# Mutating a minibinder against Head Tail Connector Protein

The target is Head Tail Connector Protein: MNVDLLTMLKVDLGITAEAYNDRLYADLQAAKSYIAREGITLNETIEDDQLVVQYAAWLWRKRGGDEQSSMPRMLRYLLNNRLFSEKMRGNDDG

The starting binder is: NVLEEILKEAKKHVKKLEKRLKEAEEDSDDDGKNKVIIKVLRKMIEFYKKLIKNLKKQIKRQRKKQ

Modelled complex:
């Protein structure tokens, strides 16, 4: 378990109870999988960590009964920027 | 404006996180849990402050082109 990511997610959601840790961890792992399927190779940067955390927070809210929750604008913005930078790394031939 | 809404949210996050950080620093015990929380909060604040800076630049550039 990545303690820093779980702590970041709990801070983001305002959750202190340990009873939710397993579910929150599952959302983090799912978020990583969804982001990887987009073609992003995640690094251990604060930018990538925060992207995972915000994606997991969205998954948590959807699981909590907010089924019509569209992707938050900040998450969409961060994901698009990261997708663009991933694409530019592949095209950087000088 | 979507960029202005994201900027507003980022500022909200910074305000909330800075309050949490101040509380954690004032309530600092020498156990490892509090040190981890403080480190996490500082990283998150740094992230959002950088995001705010970049958003302000983008909004300014966007308005200048109009």
């Amino acid at each position: 378990m990545n303690v820093d990511l779980l702590t970041m997610l709990k801070v983001d959601l305002g959750i202190t109870a340990e009873a939710y840790n397993d579910r929150l961890y599952a959302d983090l792992q799912a978020a990583k999988s969804y982001i990887a399927r987009e073609g992003i190779t995640l690094n251990e940067t604060i930018e990538d960590d925060q992207l995972v955390v915000q994606y997991a927070a969205w998954l948590w809210r959807k699981r909590g009964g907010d089924e019509q929750s569209s992707m938050p604008r900040m998450l969409r913005y961060l994901l698009n920027n990261r997708l663009f930078s991933e694409k530019m790394r592949g095209n950087d031939d000088g | 404006n979507v960029l202005e809404e994201i900027l507003k949210e980022a500022k909200k996050h910074v305000k909330k996180l800075e309050k949490r950080l101040k509380e954690a620093e004032e309530d600092s015990d020498d156990d490892g849990k509090n040190k981890v929380i403080i480190k996490v909060l500082r990283k998150m604040i740094e992230f959002y402050k950088k995001l705010i800076k970049n958003l302000k630049k983008q909004i300014k550039r966007q308005r200048k082109k109009q």

Every structure and every effect on binding described here comes from computation, not from laboratory measurement.

## Glu9→Phe + Lys43→Glu + Phe47→Gln

Glu9→Phe + Lys43→Glu + Phe47→Gln ranks far lower than the starting design, which remains the template. In the template, binder Glu9 lies against target Met74, Lys43 against target Ile46, and Phe47 against target Glu47, Gln50 and Leu78. The mutant cannot be placed reliably on the target, so its contacts are unknown. Replacing an aromatic ring with a polar amide is a plausible cause, but any of the mutations could contribute.

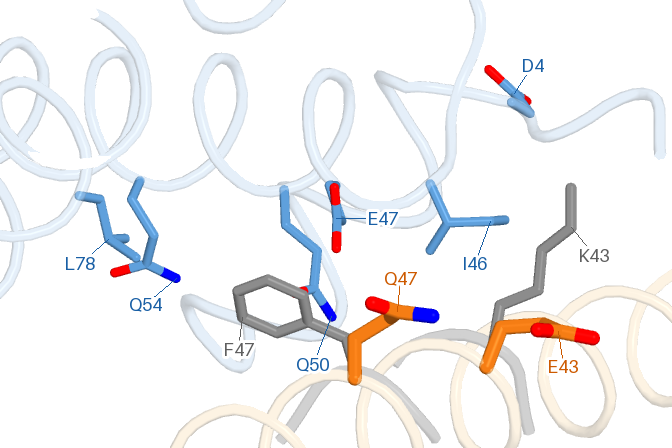
Phe47→Gln and Lys43→Glu near target Ile46, Glu47, Gln50 and Leu78, with old side chains in gray, new ones in orange and target residues in blue. In every panel, a dashed line is a polar contact in that particular model; the description keeps to bonds found in a majority of the models.

## Glu5→Ser

Glu5→Ser leaves predicted affinity about the same. Glu5, on the binder's first helix, forms a salt bridge with target Arg73, which the short, neutral serine hardly reaches. The bridge appears dispensable, but a tie does not replace the template.

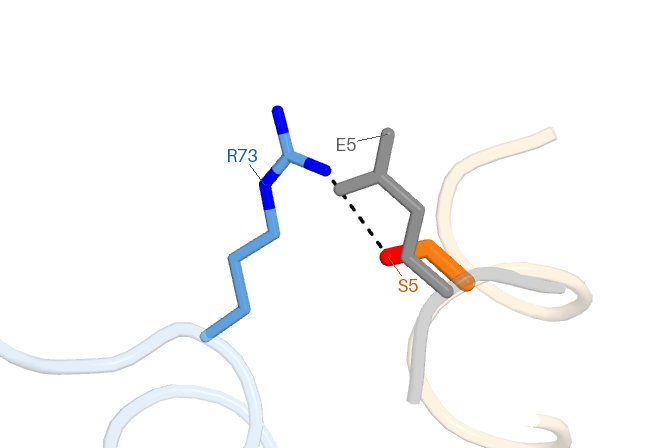
Glu5→Ser beside target Arg73.

## Lys50→Gln

The Lys50→Gln mutant ranks level with the template and is set aside. Lys50, on the binder's second helix, pairs with target Glu47, whereas glutamine finds no lasting partner. Salt bridges often add little, because water solvates the separated charges well.

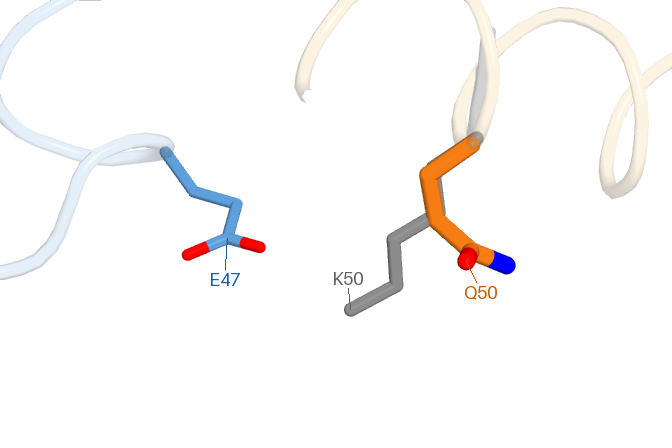
Lys50→Gln beside target Glu47.

## Val2→Ile + Met44→Leu + Tyr48→Asn

With Val2→Ile + Met44→Leu + Tyr48→Asn, predicted affinity holds steady and the template stays. The binder shifts, and its Ile2 settles against target Arg73. Leu44 keeps methionine's contact with target Met8 but exchanges Val11 for Ile46 and Gln50. Asn48 retains tyrosine's hydrogen bond to target Gln50 while losing Gln54 and Met74. Gains and losses may cancel.

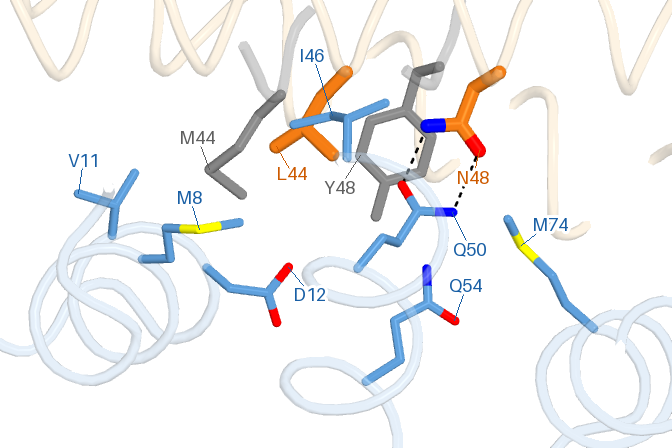
Met44→Leu and Tyr48→Asn among target Met8, Val11, Ile46, Gln50, Gln54 and Met74.

## Met44→Glu

Met44→Glu performs much like the template in silico and is not kept. The binder gives up hydrophobic contact with target Met8 and Val11 at this position, and the glutamate hydrogen-bonds to target Gln50 instead. The site seems to border both nonpolar and polar surface, allowing either kind of interaction.

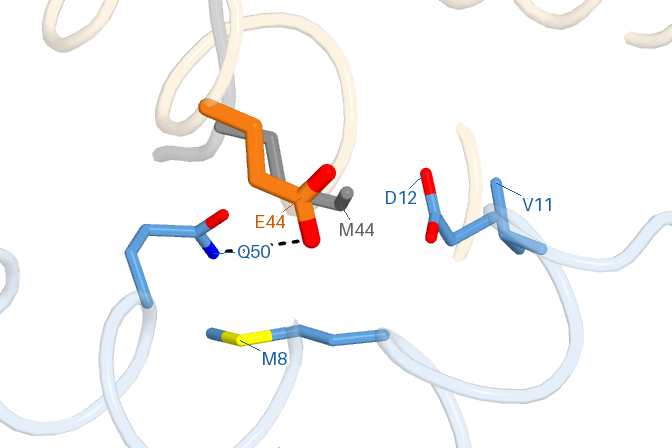
Met44→Glu near target Met8, Val11, Asp12 and Gln50.

## Val2→Leu + Leu17→Glu + Leu51→Met

Val2→Leu + Leu17→Glu + Leu51→Met is expected to be a weaker binder and is dropped. Binder Leu2 gains contact with target Arg73, and Met51 meets target Met74, Tyr77 and Leu78 just as leucine did. Glu17 loses a marginal contact with target Val11, while binder Met44 leaves target Met8 and reaches Asp12. These changes reveal no clear cause, though a charge at position 17 might disturb the binder's own helix packing.

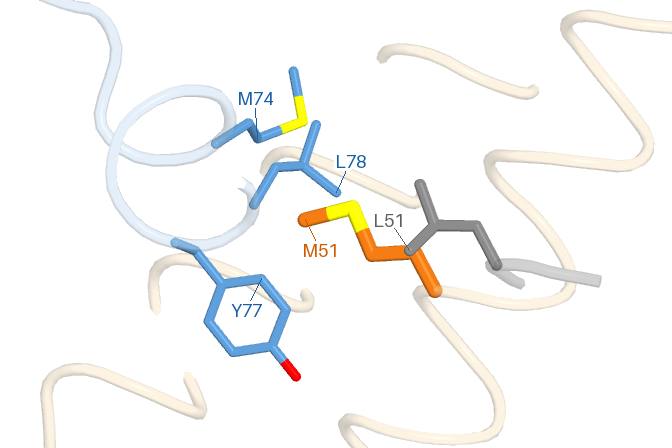
Leu51→Met against target Met74, Tyr77 and Leu78.

## Arg20→Ile + Ile37→His + Met44→Ser

Predicted affinity falls with Arg20→Ile + Ile37→His + Met44→Ser, so the template stands. Binder Ile20 and His37 make fuller contact than their predecessors with target Val11 and Thr7, respectively. Ser44 hydrogen-bonds to target Gln50 but no longer covers Met8 and Val11, and binder Lys50 loses its salt bridge. Similar losses are tolerated in earlier mutants, so the cause is unresolved.

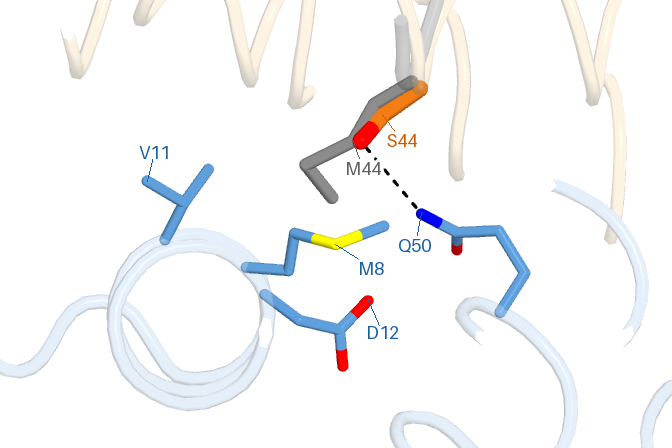
Met44→Ser near target Met8, Val11, Asp12 and Gln50.

## Val36→Ile

Val36→Ile makes no real difference to the ranking and is not adopted. Valine, on the second helix, only grazes target Asp4 and Thr7, and isoleucine only grazes Thr7. The extra carbon apparently finds little to bury.

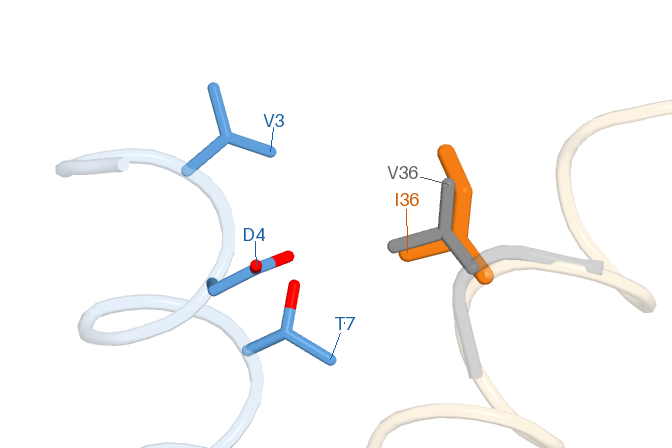
Val36→Ile near target Val3, Asp4 and Thr7.

## Tyr48→Trp

Tyr48→Trp outperforms the template in silico. Tyrosine, on the second helix, hydrogen-bonds to target Gln50 and Gln54 and rests against Met74. Tryptophan keeps the Gln50 bond and spreads across target Gln54, Met74 and Leu78. Its indole probably suits this mixed patch by combining a hydrogen-bond donor with a broader nonpolar face.

Elsewhere, binder His13 and Lys16 gain hydrogen bonds to target Asp12, and binder Glu9 to the backbone of target Met74, although the binder's Lys50 salt bridge and some packing by Leu3 and Leu51 disappear. This mutant becomes the template.

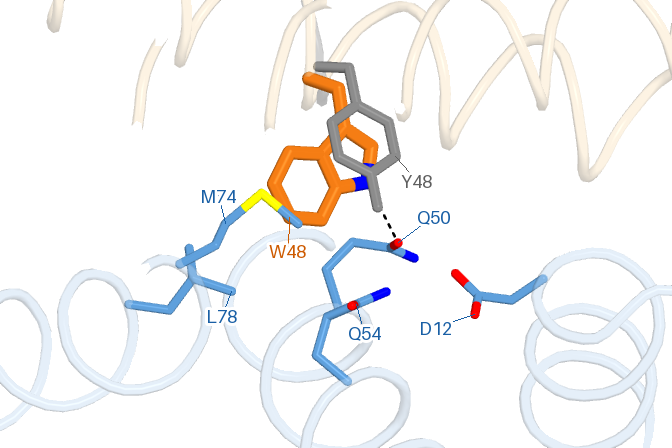
Tyr48→Trp among target Asp12, Gln50, Gln54, Met74 and Leu78.

## Val40→Ala

Val40→Ala ranks alongside the Trp48 template, which is retained. Valine lies against target Thr7 and Met8, while alanine touches target Val3 instead. A branched side chain seems unnecessary at this point on the second helix.

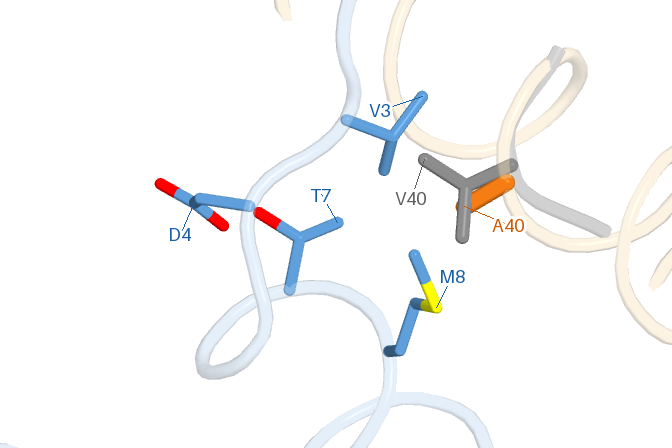
Val40→Ala near target Val3, Thr7 and Met8.

## Met44→His

Met44→His is expected to be a far weaker binder and is discarded. In this template, methionine contacts target Met8, Val11 and Gln50. Histidine keeps Met8 and Gln50, adding a hydrogen bond to the latter, but loses Val11. Binder Glu9 and His13 also lose contacts with target Met74.

Losing Val11 hardly explains so large a drop, since leucine and glutamate lose it too. Those mutants lack Trp48, however, and a rigid imidazole may be difficult to fit one helical turn from the bulky indole.

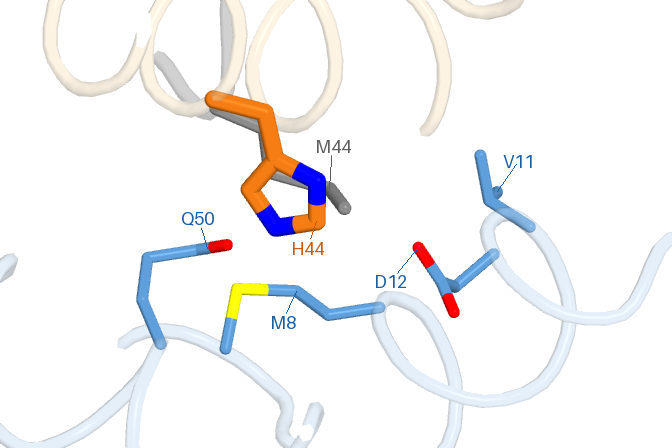
Met44→His near target Met8, Val11, Asp12 and Gln50.

## Arg20→Ile

On its own, Arg20→Ile ranks lower, so arginine stays. In the template it reaches from the first helix to hydrogen-bond with the backbone of target Val11. Isoleucine offers Val11 only nonpolar contact, and binder Glu9 and His13 again lose contacts with target Met74. The position appears to favor a long hydrogen-bond donor.

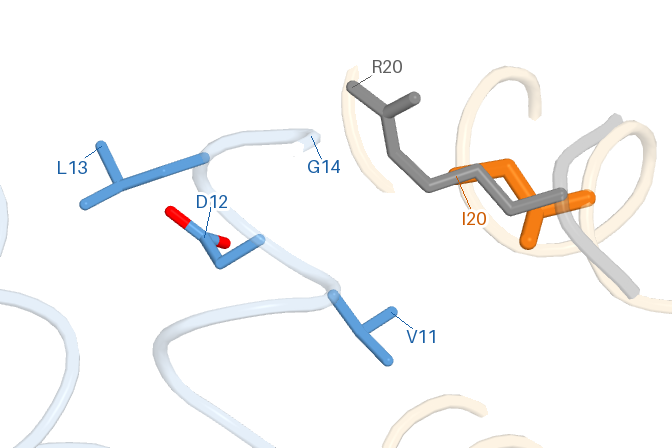
Arg20→Ile beside target Val11, Asp12, Leu13 and Gly14.

## Ile6→Gly

Predicted affinity is essentially unchanged by Ile6→Gly, which is not carried forward. Isoleucine sits against target Arg73, Met74 and Tyr77, whereas glycine scarcely meets the target. New contacts from binder Leu3 to target Tyr77, and from binder Glu9 to target Pro72 and Arg73, may compensate. A well-packed side chain is not necessarily an essential one.

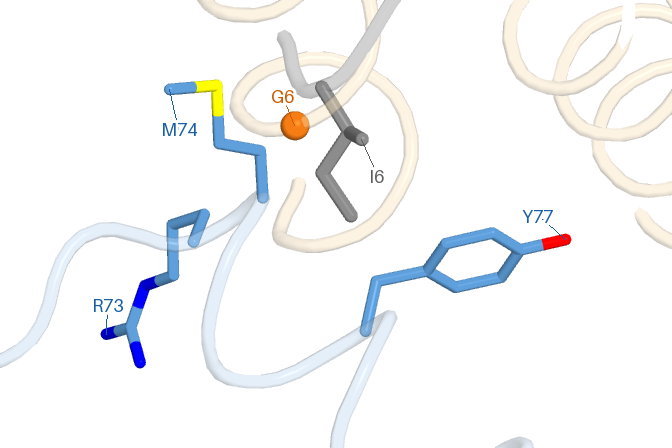
Ile6→Gly facing target Arg73, Met74 and Tyr77.

## Ile6→Leu + Lys43→Ile + Gln58→Lys

Ile6→Leu + Lys43→Ile + Gln58→Lys ties with the template in silico and does not replace it. Binder Leu6 still meets target Arg73, Met74 and Tyr77, and Ile43 takes over lysine's contact with target Ile46. Lys58 preserves the hydrogen bond to target Tyr77, though not the packing. Each replacement seems to do most of its predecessor's job.

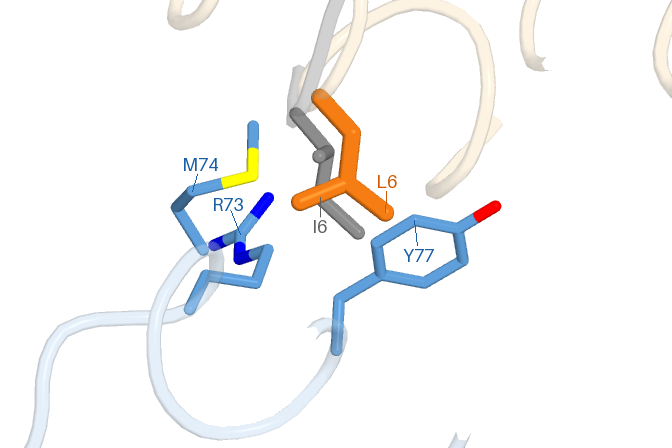
Ile6→Leu facing target Arg73, Met74 and Tyr77.

## Val2→Glu

The Val2→Glu mutant is expected to bind about as well as the template, which stays. Valine only brushes target Arg73, while glutamate lies along it and forms a salt bridge. A charge pair so near the binder's N-terminus, where helices tend to fray, may be worth little.

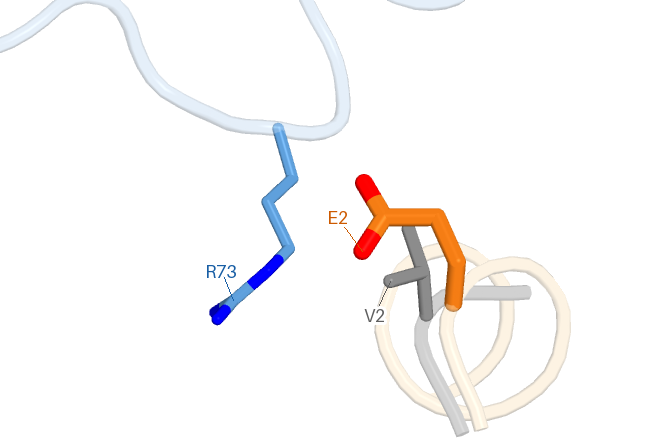
Val2→Glu beside target Arg73.

## Ile6→Leu + Ile37→Arg + Val40→Ala

Predicted affinity rises with Ile6→Leu + Ile37→Arg + Val40→Ala, and all three mutations enter the template. Binder Leu6 preserves the contacts with target Arg73, Met74 and Tyr77. Arg37 rests against target Val11, which isoleucine hardly reached, and Ala40 draws back from target Thr7 and Met8. Nearby, binder Lys33 gains a salt bridge to target Glu18, Val36 meets target Thr7, and Met44 meets target Asp12, while some first-helix contacts are lost.

Ala40 is neutral alone, and Leu6 belongs to an earlier neutral combination, which makes Arg37 a candidate for the gain. It is never tested alone, however, and the smaller Ala40 might help the second helix settle with it.

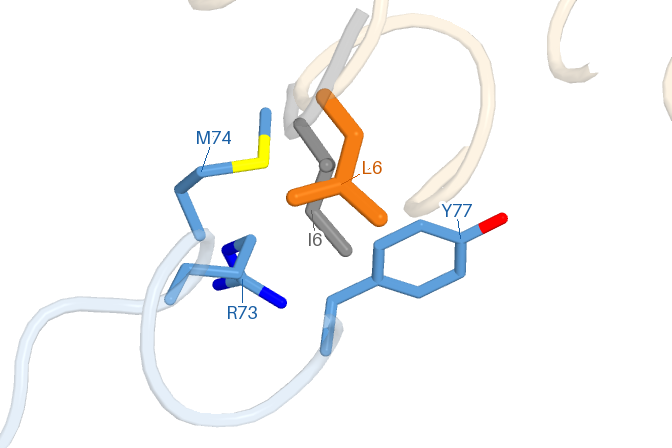
Ile6→Leu beside target Arg73, Met74 and Tyr77.

## Arg20→Ile + Lys33→Thr + Lys43→Ile

Arg20→Ile + Lys33→Thr + Lys43→Ile underperforms the new template in silico and is not kept. Binder Ile20 cannot make arginine's hydrogen bonds to the backbone of target Val11 and Asp12, and Thr33 loses the salt bridge to target Glu18. Ile43 keeps target Ile46 but trades a backbone hydrogen bond to target Met1 for nonpolar contact with Met1 and Val3. Binder Arg37 also slips off target Val11. The result agrees with Arg20→Ile alone, although the other mutations may contribute.

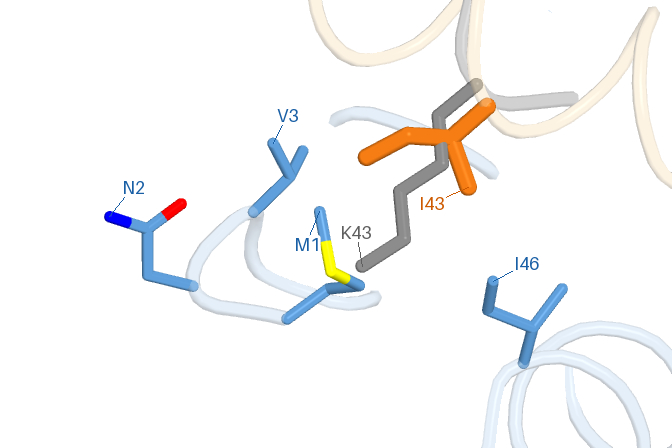
Lys43→Ile near target Met1, Asn2, Val3 and Ile46.

## The resulting design: Ile6→Leu + Ile37→Arg + Val40→Ala + Tyr48→Trp

The best design overall carries Ile6→Leu + Ile37→Arg + Val40→Ala + Tyr48→Trp. It ranks higher than the start, and its interface is predicted with confidence.

Its sequence is: NVLEELLKEAKKHVKKLEKRLKEAEEDSDDDGKNKVRIKALRKMIEFWKKLIKNLKKQIKRQRKKQ

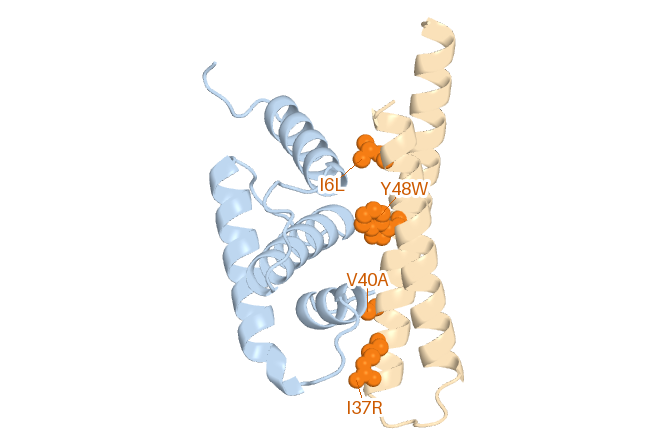
The whole final complex, with the target in pale blue, the binder in pale orange and side chains that differ from the start as orange spheres.

## What this target wants from a binder

The predictions favor a largely hydrophobic second-helix face, with binder Leu41, Met44, Phe47, Trp48, Leu51 and Leu55 covering target Met8, Val11, Ile46, Met74, Tyr77 and Leu78. Tryptophan at 48, which also hydrogen-bonds to target Gln50, is the only mutation that raises predicted affinity alone. Flexible methionine suits position 44, where leucine and glutamate are tolerated in designs without Trp48. Keeping an aromatic ring at 47 is prudent, though that evidence comes from a combined mutant.

Around this core, the predictions favor Arg20 as a donor to the target backbone at Val11 and Asp12, and Arg37 together with a small Ala40 and an aliphatic Leu6. They are largely indifferent to salt bridges from binder positions 2, 5 and 50. They argue against histidine at 44 alongside Trp48, against isoleucine at 20, and against combining Glu9→Phe + Lys43→Glu + Phe47→Gln.